# A nanobody against a putative pre-16S rRNA nuclease, replacement by replacement

The target is a putative pre-16S rRNA nuclease from a candidate division Zixibacteria bacterium. The binder is a nanobody, a single antibody domain that makes contact mainly through three loops, CDR1 to CDR3. The binding effects described here are plausible, but they and the structures behind them are computed predictions, not measurements.

Target sequence: MLTVLMLHMANGLRIYLRMRIMAIDFGTKKIGLAFTDPTLSFVSRTLTLRVKSEKEAAQKAVEFVSSEDVHKIILGYPLNDDGTKSEMTHRVEDFRKRLEQLVDIEIEYSDERYTSEEAEKYLHQMGKSIKGNKNRIDAISAALILNDYLGEQRR

Starting design: EVQLVESGGGLVQPGGSLRLSCAASGSISRIFRMAWYRQAPGKGRELVAGIFSDGSTRYADSVKGRFTISRDNAKNTLYLQMNSLRPEDTAVYYCAFRGLDPSGLHLNYYWGQGTLVTVSS

Backbone model:
């Protein structure tokens, strides 16, 4: 009885442990990923993955959901400047459907109409060439998406 | 703790002008971007205008030619000059700063509490 109670307490404690949030900047050839720290305070890791298809993109992203203990995904939603859907918006919607088939965690859209432009300017302000760092734009975009979300939660 | 405080909102007739201000209380180690957002009743929040540390700007299509974002480097204050106001501009306006926290280690996005702008006769 005591051993079973201690197991329930340990399992209950694990259920209450904070888990990471992952942001995704989806693209057809590359995806940017960003992760919070376990306390959901800041962006602690970013990376870019090369992908050959939407299926591969989803499979790779889901591997990180498990390995990083992700409980929520923030997915960039790249509307046109006037707020209408673009071709990329539709691809992101298809990508979301594929993610939903693979994981049972919350997925929330984040407006990213200007995220790529901001990522380029951020890289420049940090003193890095865009030509030498093009593959980092997607990771930086994902970091900005996640940073926006965290800031909104603190408001 | 860093707080952003907006001011300059109010009631104005169509065609009128307002100037919004945003000041930080506390210190932000390094600022990369400042922006104005707005949120009308029953709508999502939208970017109105942004300004980067290099001085370049970005405007929503709906406000181009009518609104001007600027900053005062000496006062570290953000402004939004709003001209030719329309009823559709009625919203709560928020400023937001992207910068490093006081430690200089982590990127934060700081938000103000908002200032109401009402455009009506």

Residues are numbered sequentially along each chain, not by an antibody scheme.

How does the starting design sit? In the model it lies across two stretches of target helix, one running from E117 to Q125 and the other from L144 to E152, with loop residues F42, D81 and Y114 at the edges. Binder CDR1 and CDR2 cover the first stretch: R33 pairs with E118, D54 pairs with K121, and F32 and F52 supply aromatic surface. CDR3 reaches the second, where R98 forms salt bridges with E118 and D148, while L107 and Y109 pack on N147. Binder R58 pairs with E117, and H106 packs on F42. This design is the first baseline.

## 1. R98S/N108D

Problem: When comparing with the baseline, could you kindly tell me if the R98S/N108D version has improved predicted binding to the target?

Solution: No, predicted binding has declined, and by a large margin; the baseline stays. Both positions are in CDR3. R98 forms salt bridges with target E118 and D148, packs on L144 and hydrogen-bonds to N147, whereas N108 only grazes N147 and R154. With S98 and D108 the model no longer finds a trustworthy arrangement. Serine is short and uncharged, so losing the pairing with two acids is a likely cause, though N108D is not excluded.

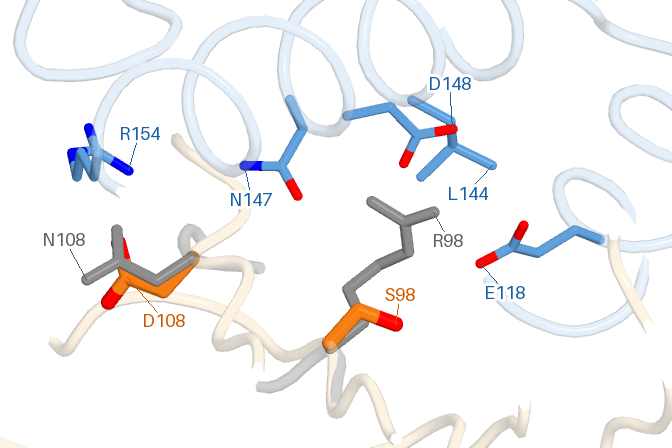
Close-up of R98S/N108D laid onto the earlier design's pose, with the old side chains gray, the new ones orange and target residues E118, L144, N147, D148 and R154 blue. Throughout, dashed lines are the polar contacts of just the one model drawn; some don't hold up in repeat predictions, and the text doesn't count them.

## 2. D54H/Y109Q

Problem: Would you kindly tell me whether the D54H/Y109Q variant is a gain or a loss for predicted binding, in your view?

Solution: Seemingly a loss, and a large one, so neither replacement is kept. In CDR2, D54 forms a salt bridge with target K121; in CDR3, Y109 packs on N147 and D148. The variant's predicted placement is too uncertain to credit H54 or Q109 with any contact. Histidine lacks the negative charge that suits K121, which may contribute, but the pair does not show which replacement matters more.

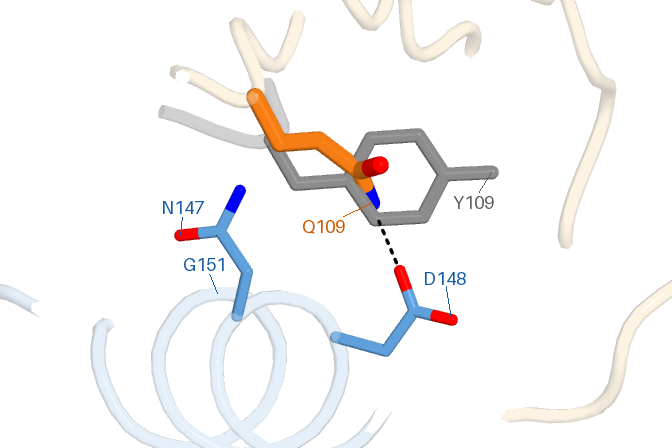
Close-up of Y109Q, with target residues N147, D148 and G151.

## 3. S56N/H106Y

Problem: Is the S56N/H106Y variant predicted to be a stronger binder than the baseline?

Solution: No, it is predicted to be much weaker, and the baseline is unchanged. S56 in CDR2 hydrogen-bonds to target K121, and H106 in CDR3 packs on F42. Neither contact can be relied on once N56 and Y106 are in place, because the modelled complex loses its definite pose. The old contacts do not readily explain this: asparagine is still polar and tyrosine still aromatic.

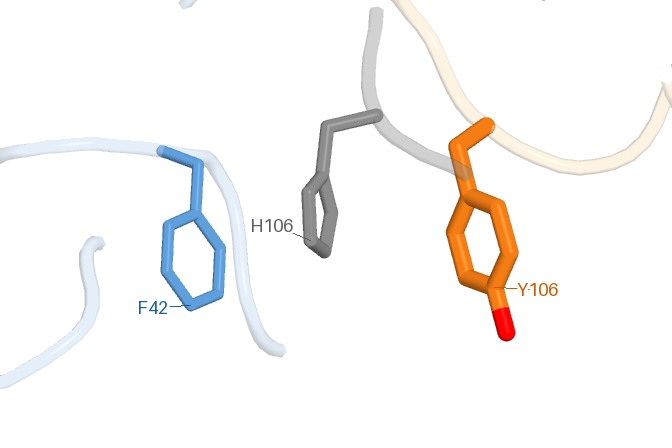
Close-up of H106Y, with target residue F42.

## 4. F32L/Y109Q

Problem: Is F32L/Y109Q likely to be harmful to binding?

Solution: No, it is likely beneficial; the prediction is plainly better, and both replacements are carried forward into a new baseline. In CDR1, F32 packs on target Y122, Q125 and M126, while L32 keeps only Y122. In CDR3, Q109 still packs on N147 and D148, as Y109 does, and adds a hydrogen bond to D148 and another from its backbone to N147. Elsewhere, R58 gains a salt bridge with D81, and the backbone of G112 bonds to R155. Glutamine's polar side chain plausibly suits D148, though the credit cannot be divided between the two. Y109Q also appears in the failed D54H pair, so it is not harmful in every setting.

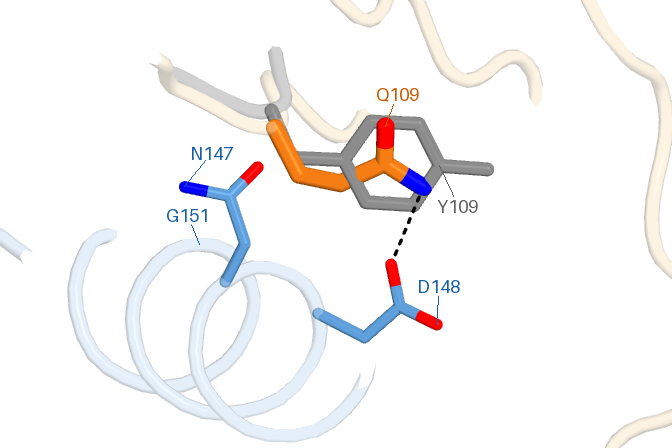
Close-up of Y109Q, with target residues N147, D148 and G151.

## 5. R58D/H106F

Problem: Would the R58D/H106F variant be predicted to outcompete the baseline for the target?

Solution: No, plausibly it would lose, and heavily; the baseline holds. In CDR2, R58 forms salt bridges with target D81 and E117 and packs on Y114. In CDR3, H106 packs on F42. No dependable binding pose comes out for the variant. Aspartate puts a negative charge where the target is already acidic, so repulsion is a reasonable inference, but H106F could also contribute.

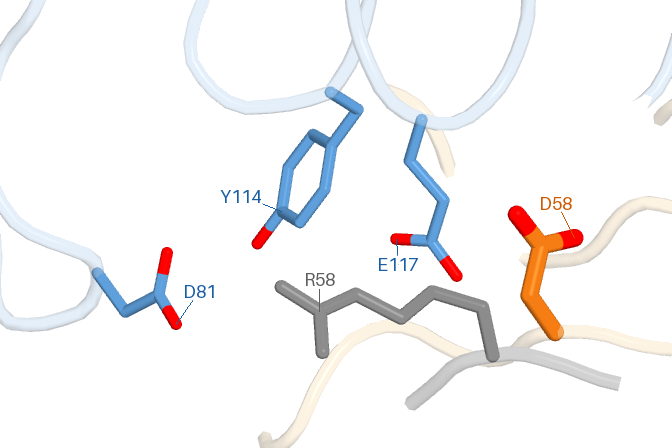
Close-up of R58D, with target residues D81, Y114 and E117.

## 6. L107G/Q109V

Problem: Should L107G/Q109V go into the affinity-maturation round?

Solution: No; it seems to undermine predicted binding severely, and it is left out. Both positions are in CDR3. The backbone of L107 hydrogen-bonds to target N147. Q109 does the same, and its side chain also bonds to D148 while packing on N147 and D148. With G107 and V109, the model cannot settle on an interface. Valine cannot replace glutamine's polar contact with D148, a possible reason, although L107G changes at the same time.

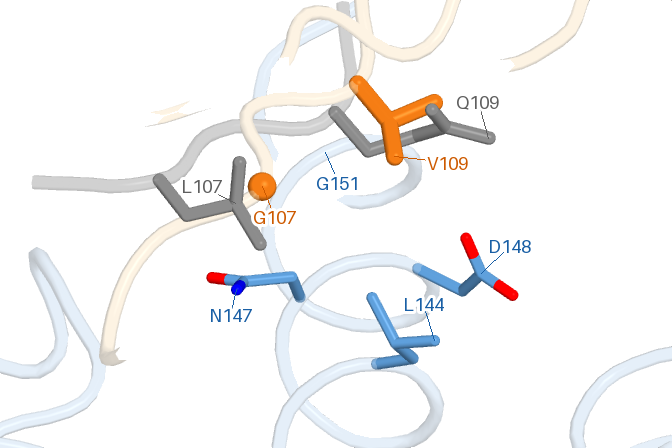
Close-up of L107G/Q109V, with target residues L144, N147, D148 and G151.

## 7. R58D/D101S

Problem: When comparing with the baseline, could you kindly tell me if the R58D/D101S version has improved predicted binding to the target?

Solution: No, predicted binding has declined sharply, and the baseline remains. R58 in CDR2 again starts from salt bridges with target D81 and E117 and packing on Y114, while D101 in CDR3 has no steady target contact. The variant gives no convincing pose. Since D101 touches little, the reversed charge at 58 is the likelier culprit, and it is common to both failed R58D pairs. That remains an inference, not an isolated result.

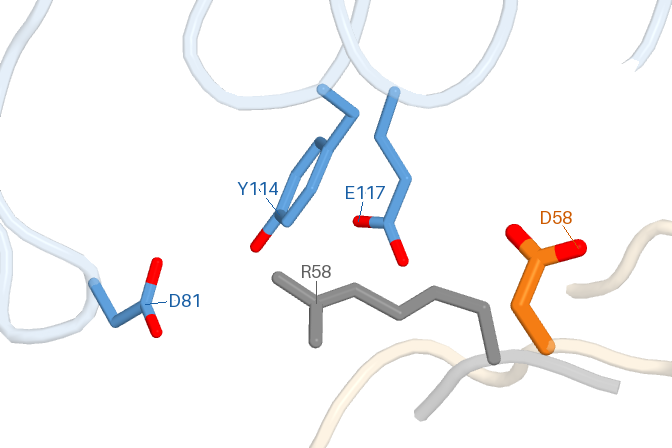
Close-up of R58D, with target residues D81, Y114 and E117.

## 8. R33K/L107H

Problem: Would you kindly tell me whether the R33K/L107H variant is a gain or a loss for predicted binding, in your view?

Solution: Seemingly a loss, again large, so the baseline is kept. R33 in CDR1 packs on target E118 and forms a salt bridge with it; L107 in CDR3 bonds to N147 through its backbone. The variant's position on the target becomes unreliable. The contacts do not fully explain why: lysine keeps the positive charge, and the listed bond at 107 does not involve the leucine side chain.

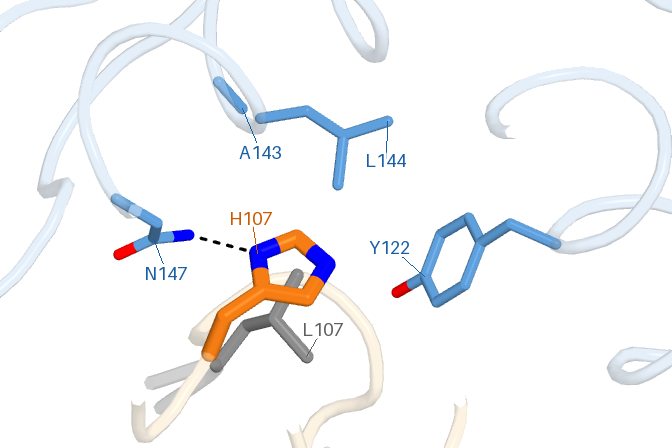
Close-up of L107H, with target residues Y122, A143, L144 and N147.

## 9. D54A/L107W

Problem: Is the D54A/L107W variant predicted to be a stronger binder than the baseline?

Solution: No, it is predicted to be far weaker, and it is dropped. In this baseline, D54 in CDR2 makes only slight contact with target Q125, and the backbone of L107 in CDR3 holds N147. The model offers no firm placement for A54 or W107. Tryptophan is much bulkier than leucine and may not be accommodated, but the loss of charge at 54 cannot be ruled out.

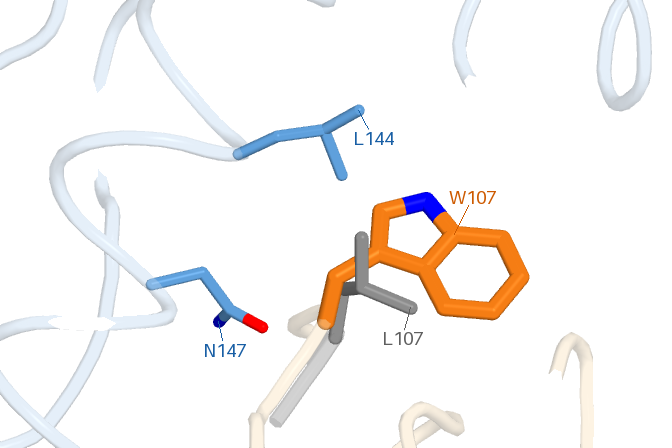
Close-up of L107W laid onto the earlier design's pose, with target residues L144 and N147.

## 10. F52D/H106R

Problem: Is F52D/H106R likely to be harmful to binding?

Solution: Yes, it is likely very harmful, and the baseline carries on. F52 in CDR2 packs on target E118, K121 and Y122; H106 in CDR3 packs on F42. After replacement, no interface is predicted with any certainty. Aspartate gives up the phenylalanine's greasy aromatic surface, which probably matters here, though H106R may share the blame.

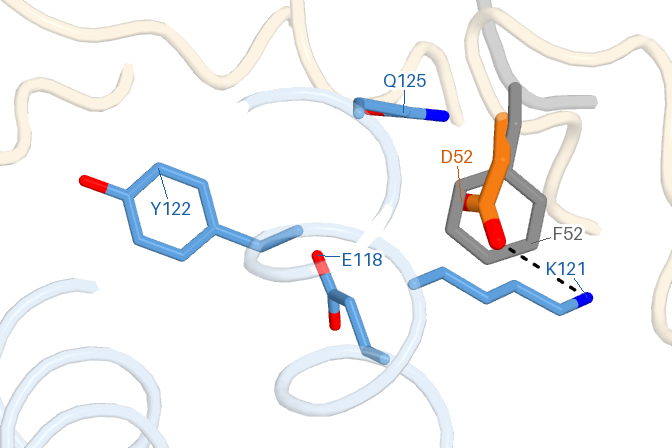
Close-up of F52D, with target residues E118, K121, Y122 and Q125.

## 11. H106Y/L107A

Problem: Would the H106Y/L107A variant be predicted to outcompete the baseline for the target?

Solution: No, plausibly it would lose by a wide margin, so the baseline stands. These are CDR3 neighbors: H106 packs on target F42, and the backbone of L107 bonds to N147. The variant has no pose worth trusting. Alanine is much smaller than leucine, so lost bulk may be part of the problem. H106Y also features in the failed S56N pair, but neither trial tests it alone.

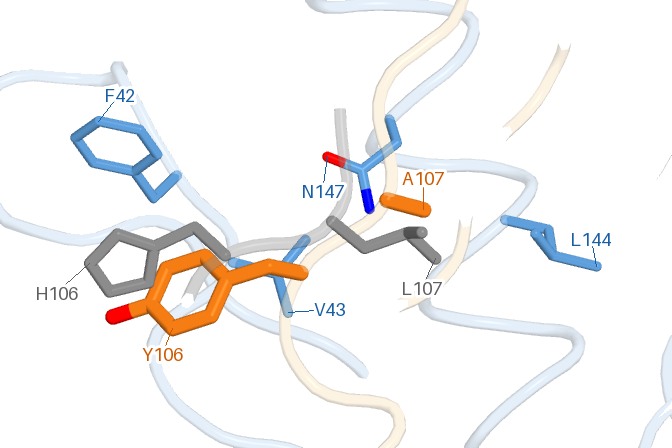
Close-up of H106Y/L107A, with target residues F42, V43, L144 and N147.

## 12. L32P/D54N

Problem: Should L32P/D54N go into the affinity-maturation round?

Solution: No; it seems to undermine predicted binding badly, and the baseline is retained. L32 in CDR1 packs on target Y122, while D54 in CDR2 lightly touches Q125. With P32 and N54, the predicted complex falls into doubt. Proline is smaller than leucine and may cover Y122 less well, but the modest contacts on record do not account for so large a drop.

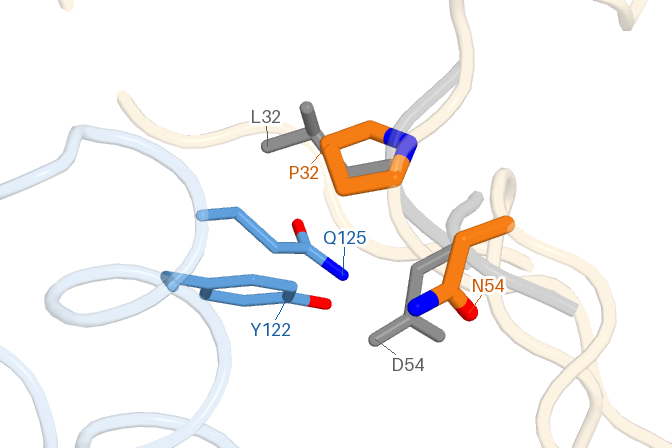
Close-up of L32P/D54N laid onto the earlier design's pose, with target residues Y122 and Q125.

## 13. L107Q/Q109D

Problem: When comparing with the baseline, could you kindly tell me if the L107Q/Q109D version has improved predicted binding to the target?

Solution: No, predicted binding has declined greatly, and nothing is carried forward. In CDR3, the backbones of L107 and Q109 both bond to target N147, and the Q109 side chain bonds to D148. The variant yields no credible docking. D109 would bring a negative charge toward the negative D148, a plausible source of repulsion, while L107Q remains a second suspect.

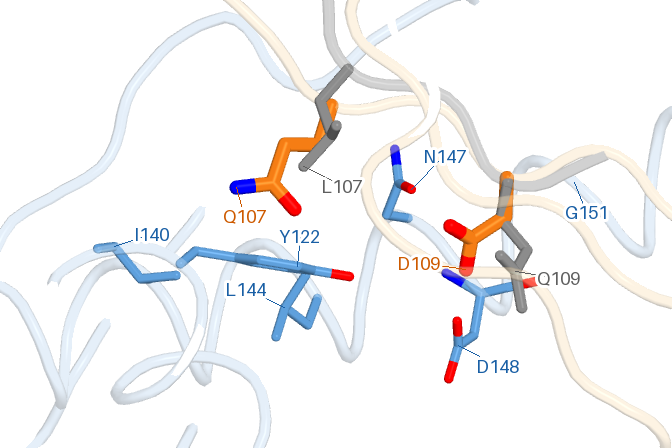
Close-up of L107Q/Q109D laid onto the earlier design's pose, with target residues Y122, I140, L144, N147, D148 and G151.

## 14. M34Q/R58Q

Problem: Would you kindly tell me whether the M34Q/R58Q variant is a gain or a loss for predicted binding, in your view?

Solution: Seemingly a gain, and a plain one; both replacements join the baseline. Position 34 in CDR1 has no steady target contact before or after. In CDR2, R58 gives up its salt bridges with target D81 and E117 and its packing on Y114, while Q58 keeps a hydrogen bond to E117. Elsewhere, framework residue E46 gains a salt bridge with R113, and D61 packs on D81. The new E46 charge pair may offset what R58 gives up, but the contacts do not settle which replacement helps.

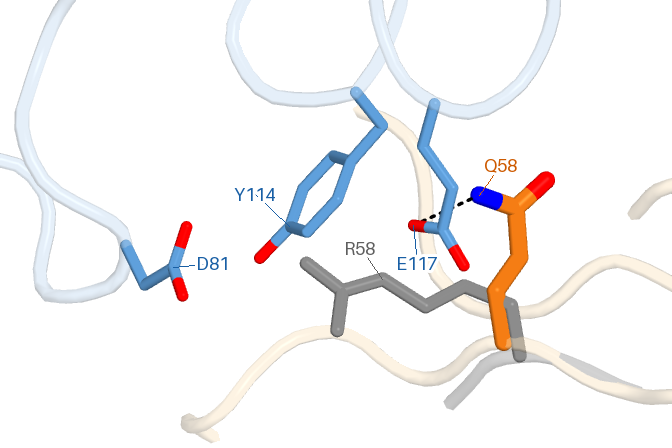
Close-up of R58Q, with target residues D81, Y114 and E117.

## 15. S103G/L105P

Problem: Is the S103G/L105P variant predicted to be a stronger binder than the baseline?

Solution: Yes, it is predicted to be plainly stronger, and both replacements are carried forward. Neither CDR3 position has a steady target contact beforehand. Afterwards G103 still has none, but P105 packs on F42, taking over from H106, which loses that contact. L32 now also packs on E118 and K121, and L100 packs on Y122. In exchange, R98 loses its packing on Y122 and its hydrogen bond to N147. Proline's nonpolar surface plausibly suits aromatic F42, though S103G may contribute too.

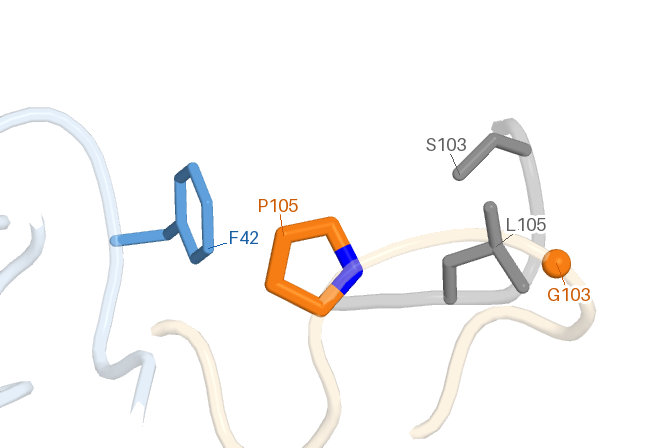
Close-up of S103G/L105P, with target residue F42.

## 16. F52R/L107A

Problem: Is F52R/L107A likely to be harmful to binding?

Solution: Yes, it is likely very harmful, and the baseline is untouched. F52 in CDR2 packs on target E118 and K121. L107 in CDR3 now packs on Y122 and L144, besides its backbone bond to N147. The variant leaves the model without a secure pose. Both replacements remove nonpolar surface from the interface, a likely common cause, but their shares cannot be separated.

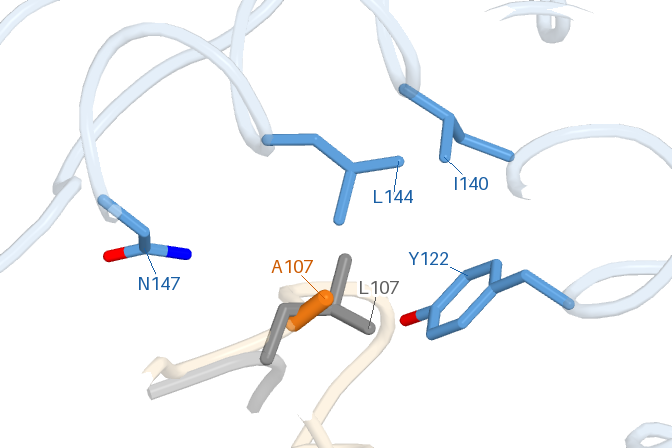
Close-up of L107A, with target residues Y122, I140, L144 and N147.

## The final design

The best design overall is the baseline left by S103G/L105P. It carries F32L, M34Q, R58Q, S103G, L105P and Y109Q, and its predicted binding is far better than that of the starting design.

Final design: EVQLVESGGGLVQPGGSLRLSCAASGSISRILRQAWYRQAPGKGRELVAGIFSDGSTQYADSVKGRFTISRDNAKNTLYLQMNSLRPEDTAVYYCAFRGLDPGGPHLNQYWGQGTLVTVSS

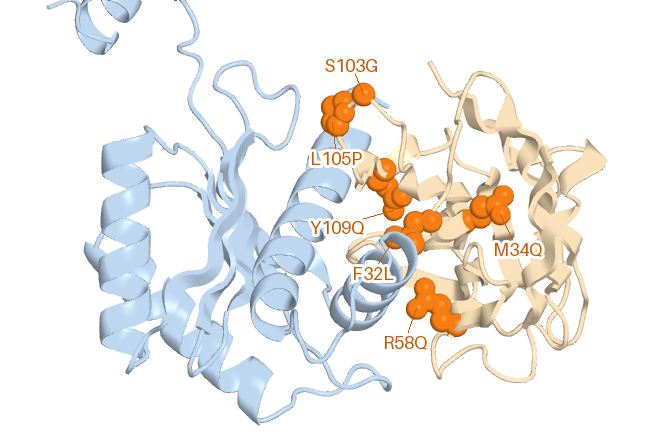
The whole final complex, with the target pale blue, the binder pale orange and the side chains that differ from the start shown as orange spheres.

## What this target wants from a binder

The predictions favor charge matched to the target's helices. Binder R33 and R98 face acidic E118, with R98 also reaching D148, and D54 pairs with K121 in the final model. Every replacement tried at these positions fails, but always in company. Even lysine at 33 does, so positive charge alone may not be enough there.

They also favor nonpolar surface at 52 and 107. Phenylalanine at 52 outlasts both charged alternatives, and leucine at 107 outlasts smaller, larger and polar ones. At 32, leucine belongs to a successful pair and proline to a failed one.

Near D81 and E117, position 58 appears to tolerate neutral glutamine but not aspartate. Beside D148, position 109 seems to suit glutamine, whereas valine and aspartate appear only in failures. Against F42, proline at 105 looks helpful, and H106 is best left alone, since tyrosine, phenylalanine and arginine all occur in failed pairs.

The main things to avoid are added negative charge near the target's acids and the loss of nonpolar surface at 52 or 107. Because every trial changes two residues at once, these remain leanings; single replacements would be the clearest next test.